# Mutational analysis of a minibinder against endopeptidase La

The binder covers a largely hydrophobic stretch of bacterial endopeptidase La, made up of two helical faces and the exposed edges of neighbouring β-strands. It is a 90-residue minibinder that pairs its own strands with those edges and rests side chains against the helices. All structures and binding effects described here are computed rather than measured.

Target sequence: MKGKKSLVLTGSLGEVMKESAGAALSYVRSQTQKFGIPEDFYEHNDIHIHIPSGAIPKDGPSAGVAICTALVSLLTSRPVRGDLAMTGEITLRGLVLPVGGIKEKVLAAHLASIKYVILPRRNAKDLKEISEDVKQQIKFVLVERIDEIIDFALKDGVK

Starting binder: MSEEDISKEGINVLLPVKKSKAKKIEKLAEKLIKEHGSLSIKLLAVITVEGSPIPVYVLGVSVPKNPSLYPEVSKSLKEIFKKLRKAINQ

In silico complex, binder last:
């Protein structure tokens, strides 16, 4: 209905990125009390997710946790920590599913000098492929649910 | 280096950027990515909420499939993030 604020998705919305954004939003809407977000935020906040045309990724499901973390950060006014990277597919129920390419993703974080890497717990076995030098320089945070990412990745809010 | 040489498997980095700096940071990021590592870093999404002054930029960071062929990538990634974080924090 016209006259209420709502979510706006713009840009080159590839099917995969749209699904990831949708799952993240659905979870946040189901957990408003836990996050301290008004139950009617969807009706009163303009939330804009813009996906640039050059950003149609071939592995878009793994960005689901990042989109969700950004949404919670903005809706709670809790800043994201600056020293971390993450990957994971988020479900409608807030589970963090394992993803591919862990060796390459950890190497990317290492080459970018990122200190903390958040990974799905079910990807723990993939860390055996990582050299000990890299594992000594990166601290891994293994998670099963998005709430664990929120608790680690977001600082306390400004009151 | 071409898109075929870069792993499609990227990890995500989130950058909160004050709204007042957003255009400047976007222009700087585009310039740095073109000059130093356009194939290793992609802007995946920009998320904003009305009333919040600090939009969040979601980046994808990838590496070459054969990193030994492109040793300069690590230096480029470090420089890009160093310059972006400096500009964000000014």
């Amino acid at each position: 209905m016209k006259g209420k604020k709502s979510l706006v998705l713009t840009g080159s919305l590839g099917e995969v990125m749209k699904e990831s954004a949708g799952a993240a939003l659905s979870y946040v809407r189901s957990q408003t009390q836990k996050f301290g977000i008004p139950e009617d935020f969807y009706e009163h906040n303009d939330i804009h997710i813009h996906i640039p045309s050059g950003a149609i990724p071939k592995d878009g499901p793994s960005a689901g946790v990042a989109i969700c973390t950004a949404l919670v950060s903005l809706l709670t006014s809790r800043p994201v920590r600056g020293d971390l990277a993450m990957t994971g597919e988020i479900t409608l129920r807030g589970l963090v599913l394992p993803v591919g390419g862990i060796k390459e993703k950890v190497l990317a974080a290492h080459l970018a000098s990122i200190k903390y890497v958040i990974l799905p717990r079910r990807n723990a076995k993939d860390l055996k492929e990582i050299s000990e030098d890299v594992k000594q320089q990166i601290k891994f945070v293994l998670v099963e649910r998005i709430d664990e990412i929120i608790d680690f990745a977001l600082k306390d809010g400004v009151k | 280096m071409s898109e075929e040489d870069i792993s499609k498997e990227g990890i995500n980095v989130l950058l909160p950027v004050k709204k007042s700096k957003a255009k400047k940071i976007e222009k700087l990021a585009e310039k740095l990515i073109k000059e130093h590592g356009s194939l290793s870093i992609k802007l995946l999404a920009v998320i904003t909420v009305e009333g919040s002054p600090i939009p969040v930029y979601v980046l994808g960071v990838s590496v070459p499939k054969n990193p030994s062929l492109y040793p300069e990538v690590s230096k480029s990634l470090k420089e890009i993030f160093k310059k972006l974080r400096k500009a964000i924090n000014q």

Each design is made from, and compared with, the baseline, meaning the best binder up to that point. Mutations always refer to the binder.

## 1. L14A/V46N/V56L

L14A/V46N/V56L gives a predicted loss. In the binder's first strand, L14 reaches target A66, T69, A70, V80 and M86, whereas alanine retains only V80. N46 preserves the backbone pairing with target H50, and L56 still meets target A70 and L74. The vacated hydrophobic patch is the likeliest cause, although L14A is not tested alone.

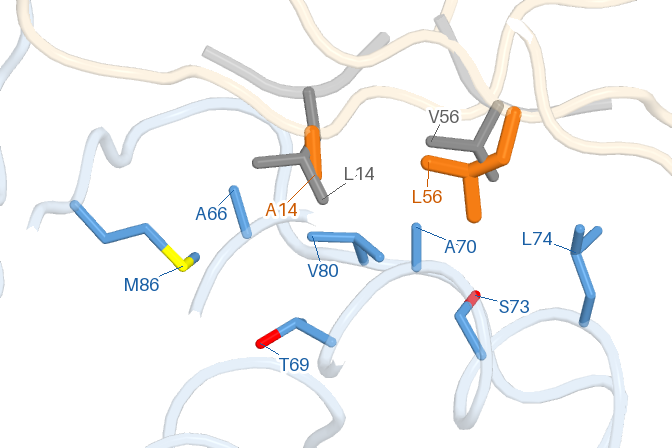
L14A and V56L near target A66, A70, L74 and V80, with old side chains gray, new ones orange and target residues blue. In every panel, a dashed line is a polar contact in that particular model; the discussion ignores those that don't recur across predictions.

## 2. I11L/V46L/S74D

With I11L/V46L/S74D, computed binding goes down. In the first strand, leucine keeps the contacts of I11 with target A85, M86, K105 and A109 and adds T87, while L46 retains its backbone pairing. D74, on the binder's second helix, places a charge beside target L111, which may be unfavorable. Binder E9 also loses contact with target G101 and K105.

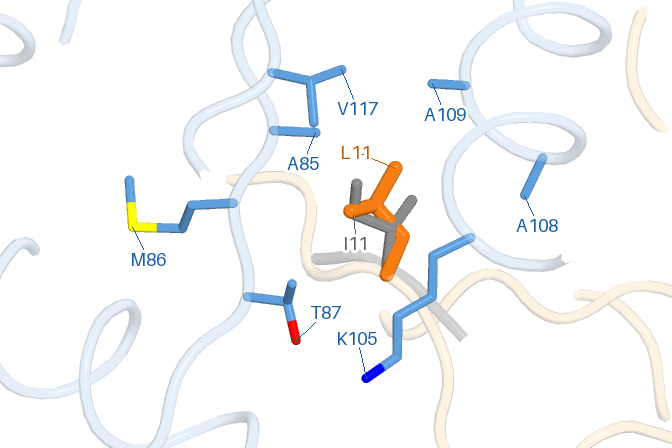
I11L among target A85, M86, T87, K105 and A109.

## 3. I11Q

Predicted affinity decreases with I11Q alone. Glutamine stays against target A85 and K105 and hydrogen-bonds to the K105 backbone, but gives up M86 and A109. The new bond apparently cannot repay the loss of nonpolar contact in this pocket.

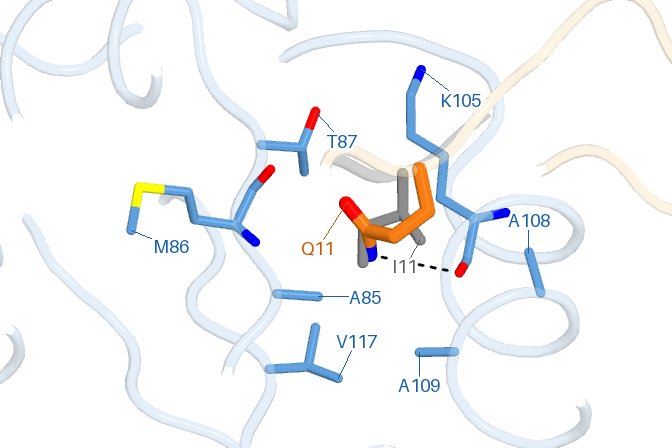
I11Q with target A85, M86, K105 and A109.

## 4. L44R/V49I/L77F

L44R/V49I/L77F leaves computed binding essentially unchanged. In the second strand, R44 reaches target I56, where leucine had only grazed the surface, and I49 adds target N45 to its neighbours I47, L74 and L75. Helical F77 meets target L111 and A112, as leucine did. Larger side chains seem tolerated here, and the starting binder remains the baseline.

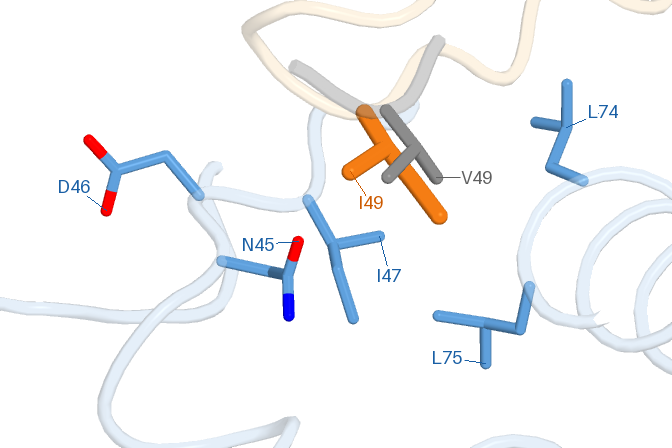
V49I beside target N45, I47, L74 and L75.

## 5. T48E

T48E produces a predicted gain. Both threonine and glutamate pair with target H48 through the backbone, and nearby binder V46 now lies against target H50 and P52. Glutamate might complement the histidines along this edge, but no salt bridge appears, so the contacts explain the gain only in part. T48E enters the baseline.

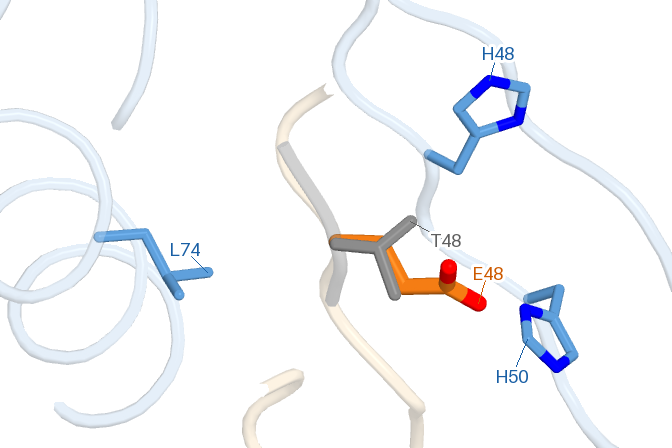
T48E with target H48, H50 and L74.

## 6. G10V/L44V/E48S

Predicted affinity holds level with G10V/L44V/E48S, and the baseline is kept. Loop residue V10 gains contact with target D59, V44 stays peripheral, and S48 maintains the pairing with target H48. Binder E9 loses its salt bridge to target K105. Either glutamate is dispensable at position 48 or the other mutations offset its removal.

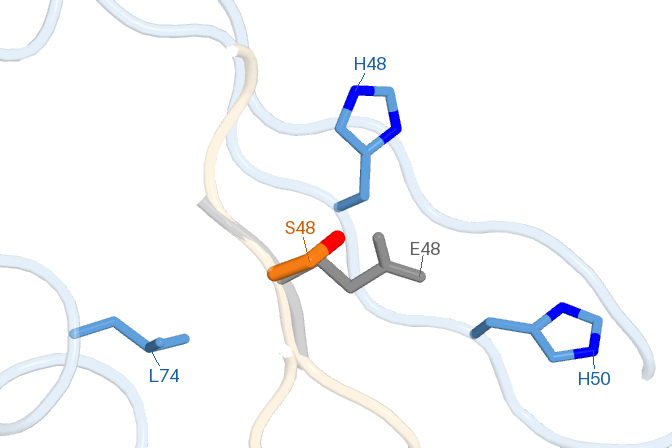
E48S with target H48, H50 and L74.

## 7. I11M/V49S/S62L

I11M/V49S/S62L is neutral for computed binding and is not retained. Methionine keeps most of the isoleucine's contacts, exchanging target V117 for T87, consistent with a pocket that accepts a flexible nonpolar chain. S49 gives up target N45, I47 and L75 but hydrogen-bonds to the target D46 backbone, perhaps in compensation. Loop residue L62 finds no lasting partner.

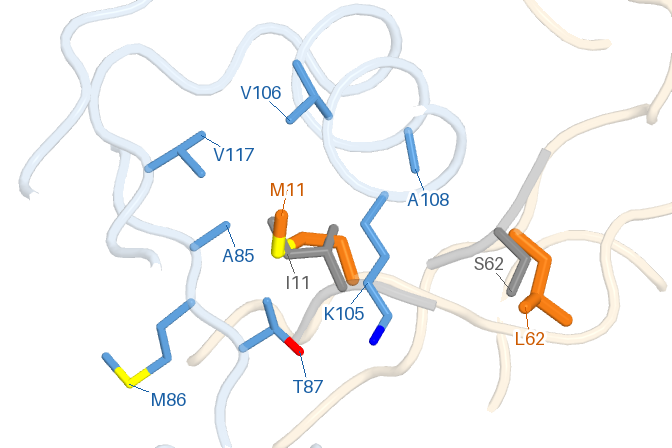
I11M and S62L with target A85, M86, T87, K105 and A108.

## 8. I11T/I54V/S74V

A predicted loss follows I11T/I54V/S74V. Threonine hydrogen-bonds to the target M86 backbone but no longer nestles against M86 or V117. V54 remains marginal near target L74, and V74 touches target L111 as serine did. As with glutamine, polarity at position 11 is a plausible cause, though it is not isolated here.

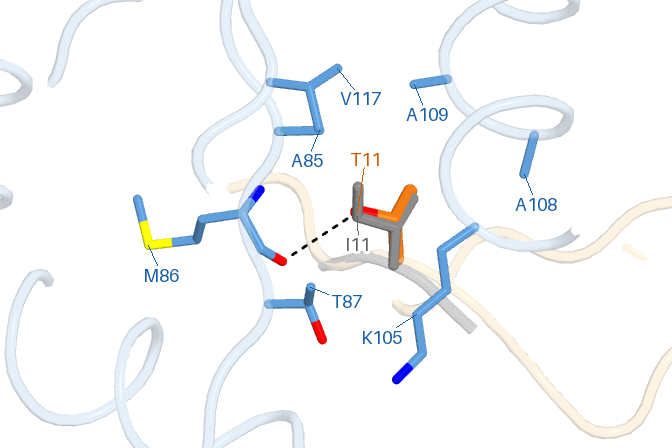
I11T among target A85, M86, K105, A109 and V117.

## 9. L43P

Computed binding goes down with L43P. Proline, in the binder's second strand, keeps the leucine's contact with target P52 and adds A55, so the contacts do not explain the decrease. Proline's restricted backbone and missing amide hydrogen may suit the strand poorly in this setting.

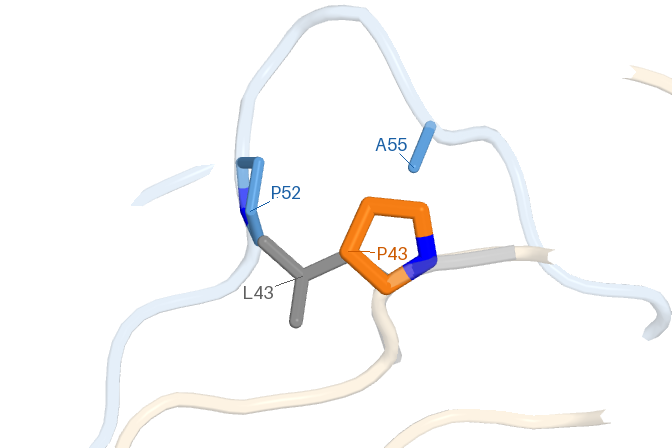
L43P against target P52 and A55.

## 10. V13L/A45L/E48N

V13L/A45L/E48N causes a large predicted loss. Strand residues V13 and A45 only skim the target, whereas L13 reaches target A85 and I114, and L45 meets target M17, I49, I51 and I67. N48 keeps its backbone pairing, but binder V46 loses contact with target H50. The added bulk may crowd the paired strands, though removal of E48 could also contribute.

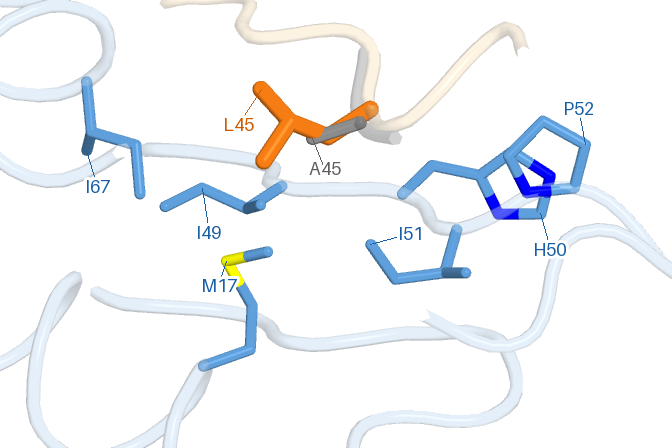
A45L among target M17, I49, I51 and I67.

## 11. E9Y/E48F/V56I

There is no clear change in predicted affinity with E9Y/E48F/V56I, so the baseline stands. In its loop, Y9 trades the salt bridge with target K105 for broader contact that includes target D59 and E104. F48 lies against target H48 while preserving the backbone pairing, and I56 still covers target A70 and L74. These additions may balance the lost contacts of binder V46 with target H50 and P52.

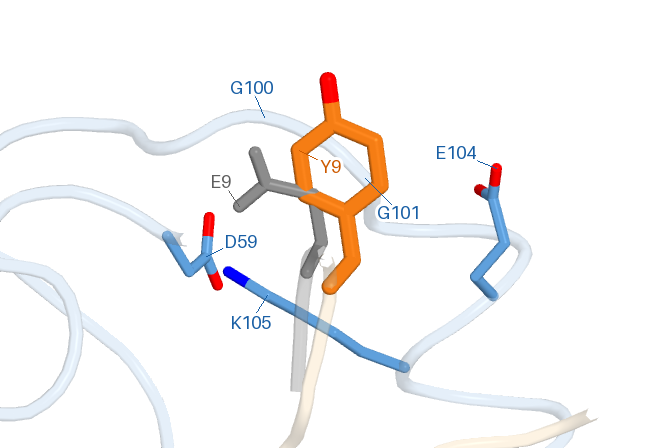
E9Y with target D59, G100, G101, E104 and K105.

## 12. N12H/V13Q/L43Q

Predicted affinity decreases sharply with N12H/V13Q/L43Q. H12 retains the asparagine's contacts with target A63 and A66 and its pairing with M86, and adds D59. Q13 hydrogen-bonds to the target G82 backbone and touches I114, while Q43 loses target P52. Polar groups replacing nonpolar ones may be costly to bury, but the mutations cannot be separated.

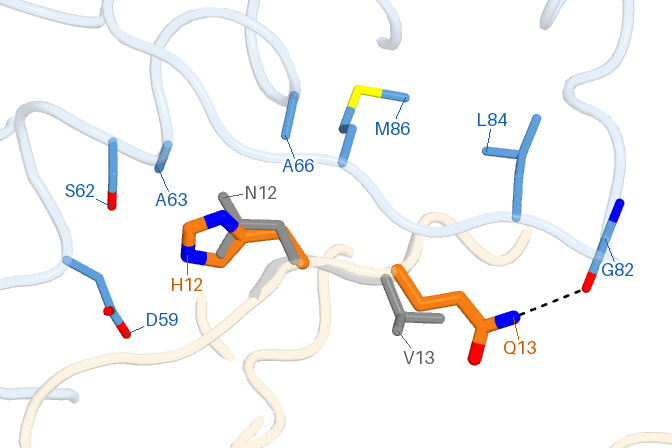
N12H and V13Q near target D59, A63, A66, G82 and M86.

## 13. L14I/S52K/S74A

For L14I/S52K/S74A, the result is a predicted loss. I14 keeps all the leucine's partners, and A74 still touches target L111. Loop residue K52 extends over target L74 and L75 and hydrogen-bonds to target S77, bringing a charge near a hydrophobic surface. Binder V46 loses its side-chain contacts, but it also does so in neutral design 11, leaving the cause uncertain.

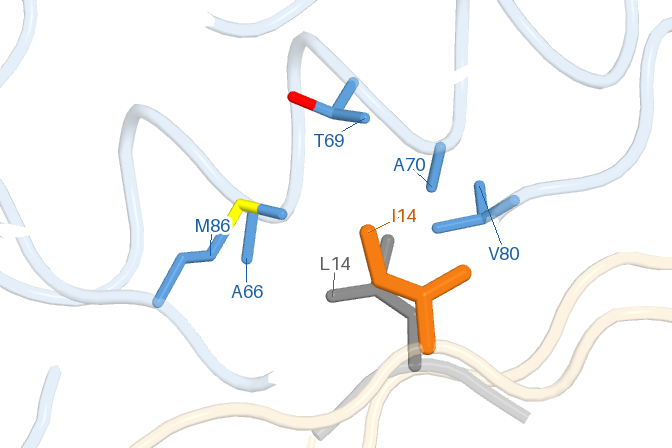
L14I among target A66, T69, A70, V80 and M86.

## 14. L14V/P55K/F81Y

Computed binding stays about the same with L14V/P55K/F81Y, which is not carried forward. Valine loses target T69 but, unlike alanine, covers the rest of the patch. K55, in the third strand, has no stable target contact. Helical Y81 leaves target A112 for I114 and a hydrogen bond to the G82 backbone, apparently an even exchange.

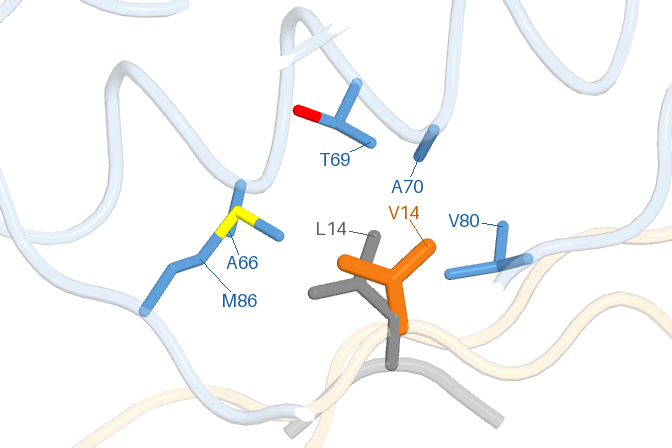
L14V among target A66, T69, A70, V80 and M86.

## 15. K42Q/P55A/S62G

Computed binding goes up with K42Q/P55A/S62G. In the second strand, K42 has no steady partner, whereas Q42 contacts target K58, as binder L44 now does. Removing a positive charge may ease the approach to this lysine. A55 makes no lasting contact, though neighbouring I54 settles against target L74, and G62 remains marginal near target A108. No mutation is isolated, and all three join the baseline.

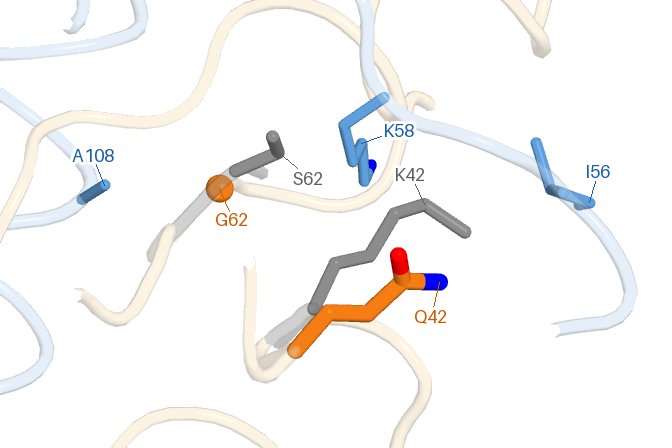
K42Q and S62G with target I56, K58 and A108.

## 16. G10W/L43P/G60E

G10W/L43P/G60E brings a predicted gain. In the third strand, G60 has no steady contact, whereas E60 forms a salt bridge with target K58, which binder Q42 no longer touches. W10 only brushes the target, P43 keeps target P52, and binder E9 gains contact with target G101, E104 and K105. The salt bridge is an attractive explanation but is not tested alone. L43P, unfavorable in design 9, may be tolerated in this background or simply outweighed. All three mutations are retained.

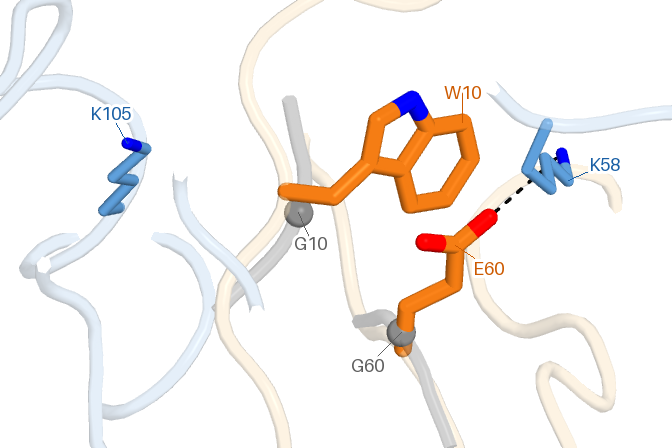
G10W and G60E with target K58 and K105.

## What the predictions favor

The best binder is design 16, which carries G10W/K42Q/L43P/T48E/P55A/G60E/S62G. Its predicted affinity is far higher than that of the starting binder, and its interface is modelled with confidence.

Final binder: MSEEDISKEWINVLLPVKKSKAKKIEKLAEKLIKEHGSLSIQPLAVIEVEGSPIAVYVLEVGVPKNPSLYPEVSKSLKEIFKKLRKAINQ

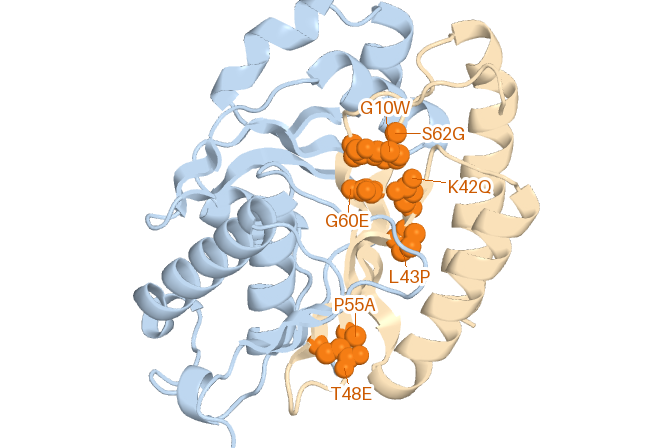
The final complex, with the target pale blue, the binder pale orange and side chains that differ from the start as orange spheres.

The predictions favor backbone pairing along both target strand edges: binder N12 with target M86, and binder positions 46, 48 and 50 with target H50, H48 and D46. Glutamate improves on threonine at position 48, although serine and phenylalanine appear in neutral combinations.

Nonpolar side chains carry much of the remaining interface. Binder position 11 suits isoleucine, or possibly methionine, against target A85, M86 and K105, and position 14 suits leucine, or possibly valine, against target A66, A70 and V80. Binder I47, V49 and V56 surround target L74, while binder V63, L77 and F81 cover the target helix bearing L111 and A112. Near target K58, the predictions lean toward a neutral residue at binder position 42 and an acidic one at 60.

The clearest thing to avoid is a polar residue at binder position 11. Combined mutations also argue, less directly, against alanine at 14, larger side chains at 13 and 45, and replacing the binder's S74. Extra contacts alone do not reliably raise predicted affinity on this surface.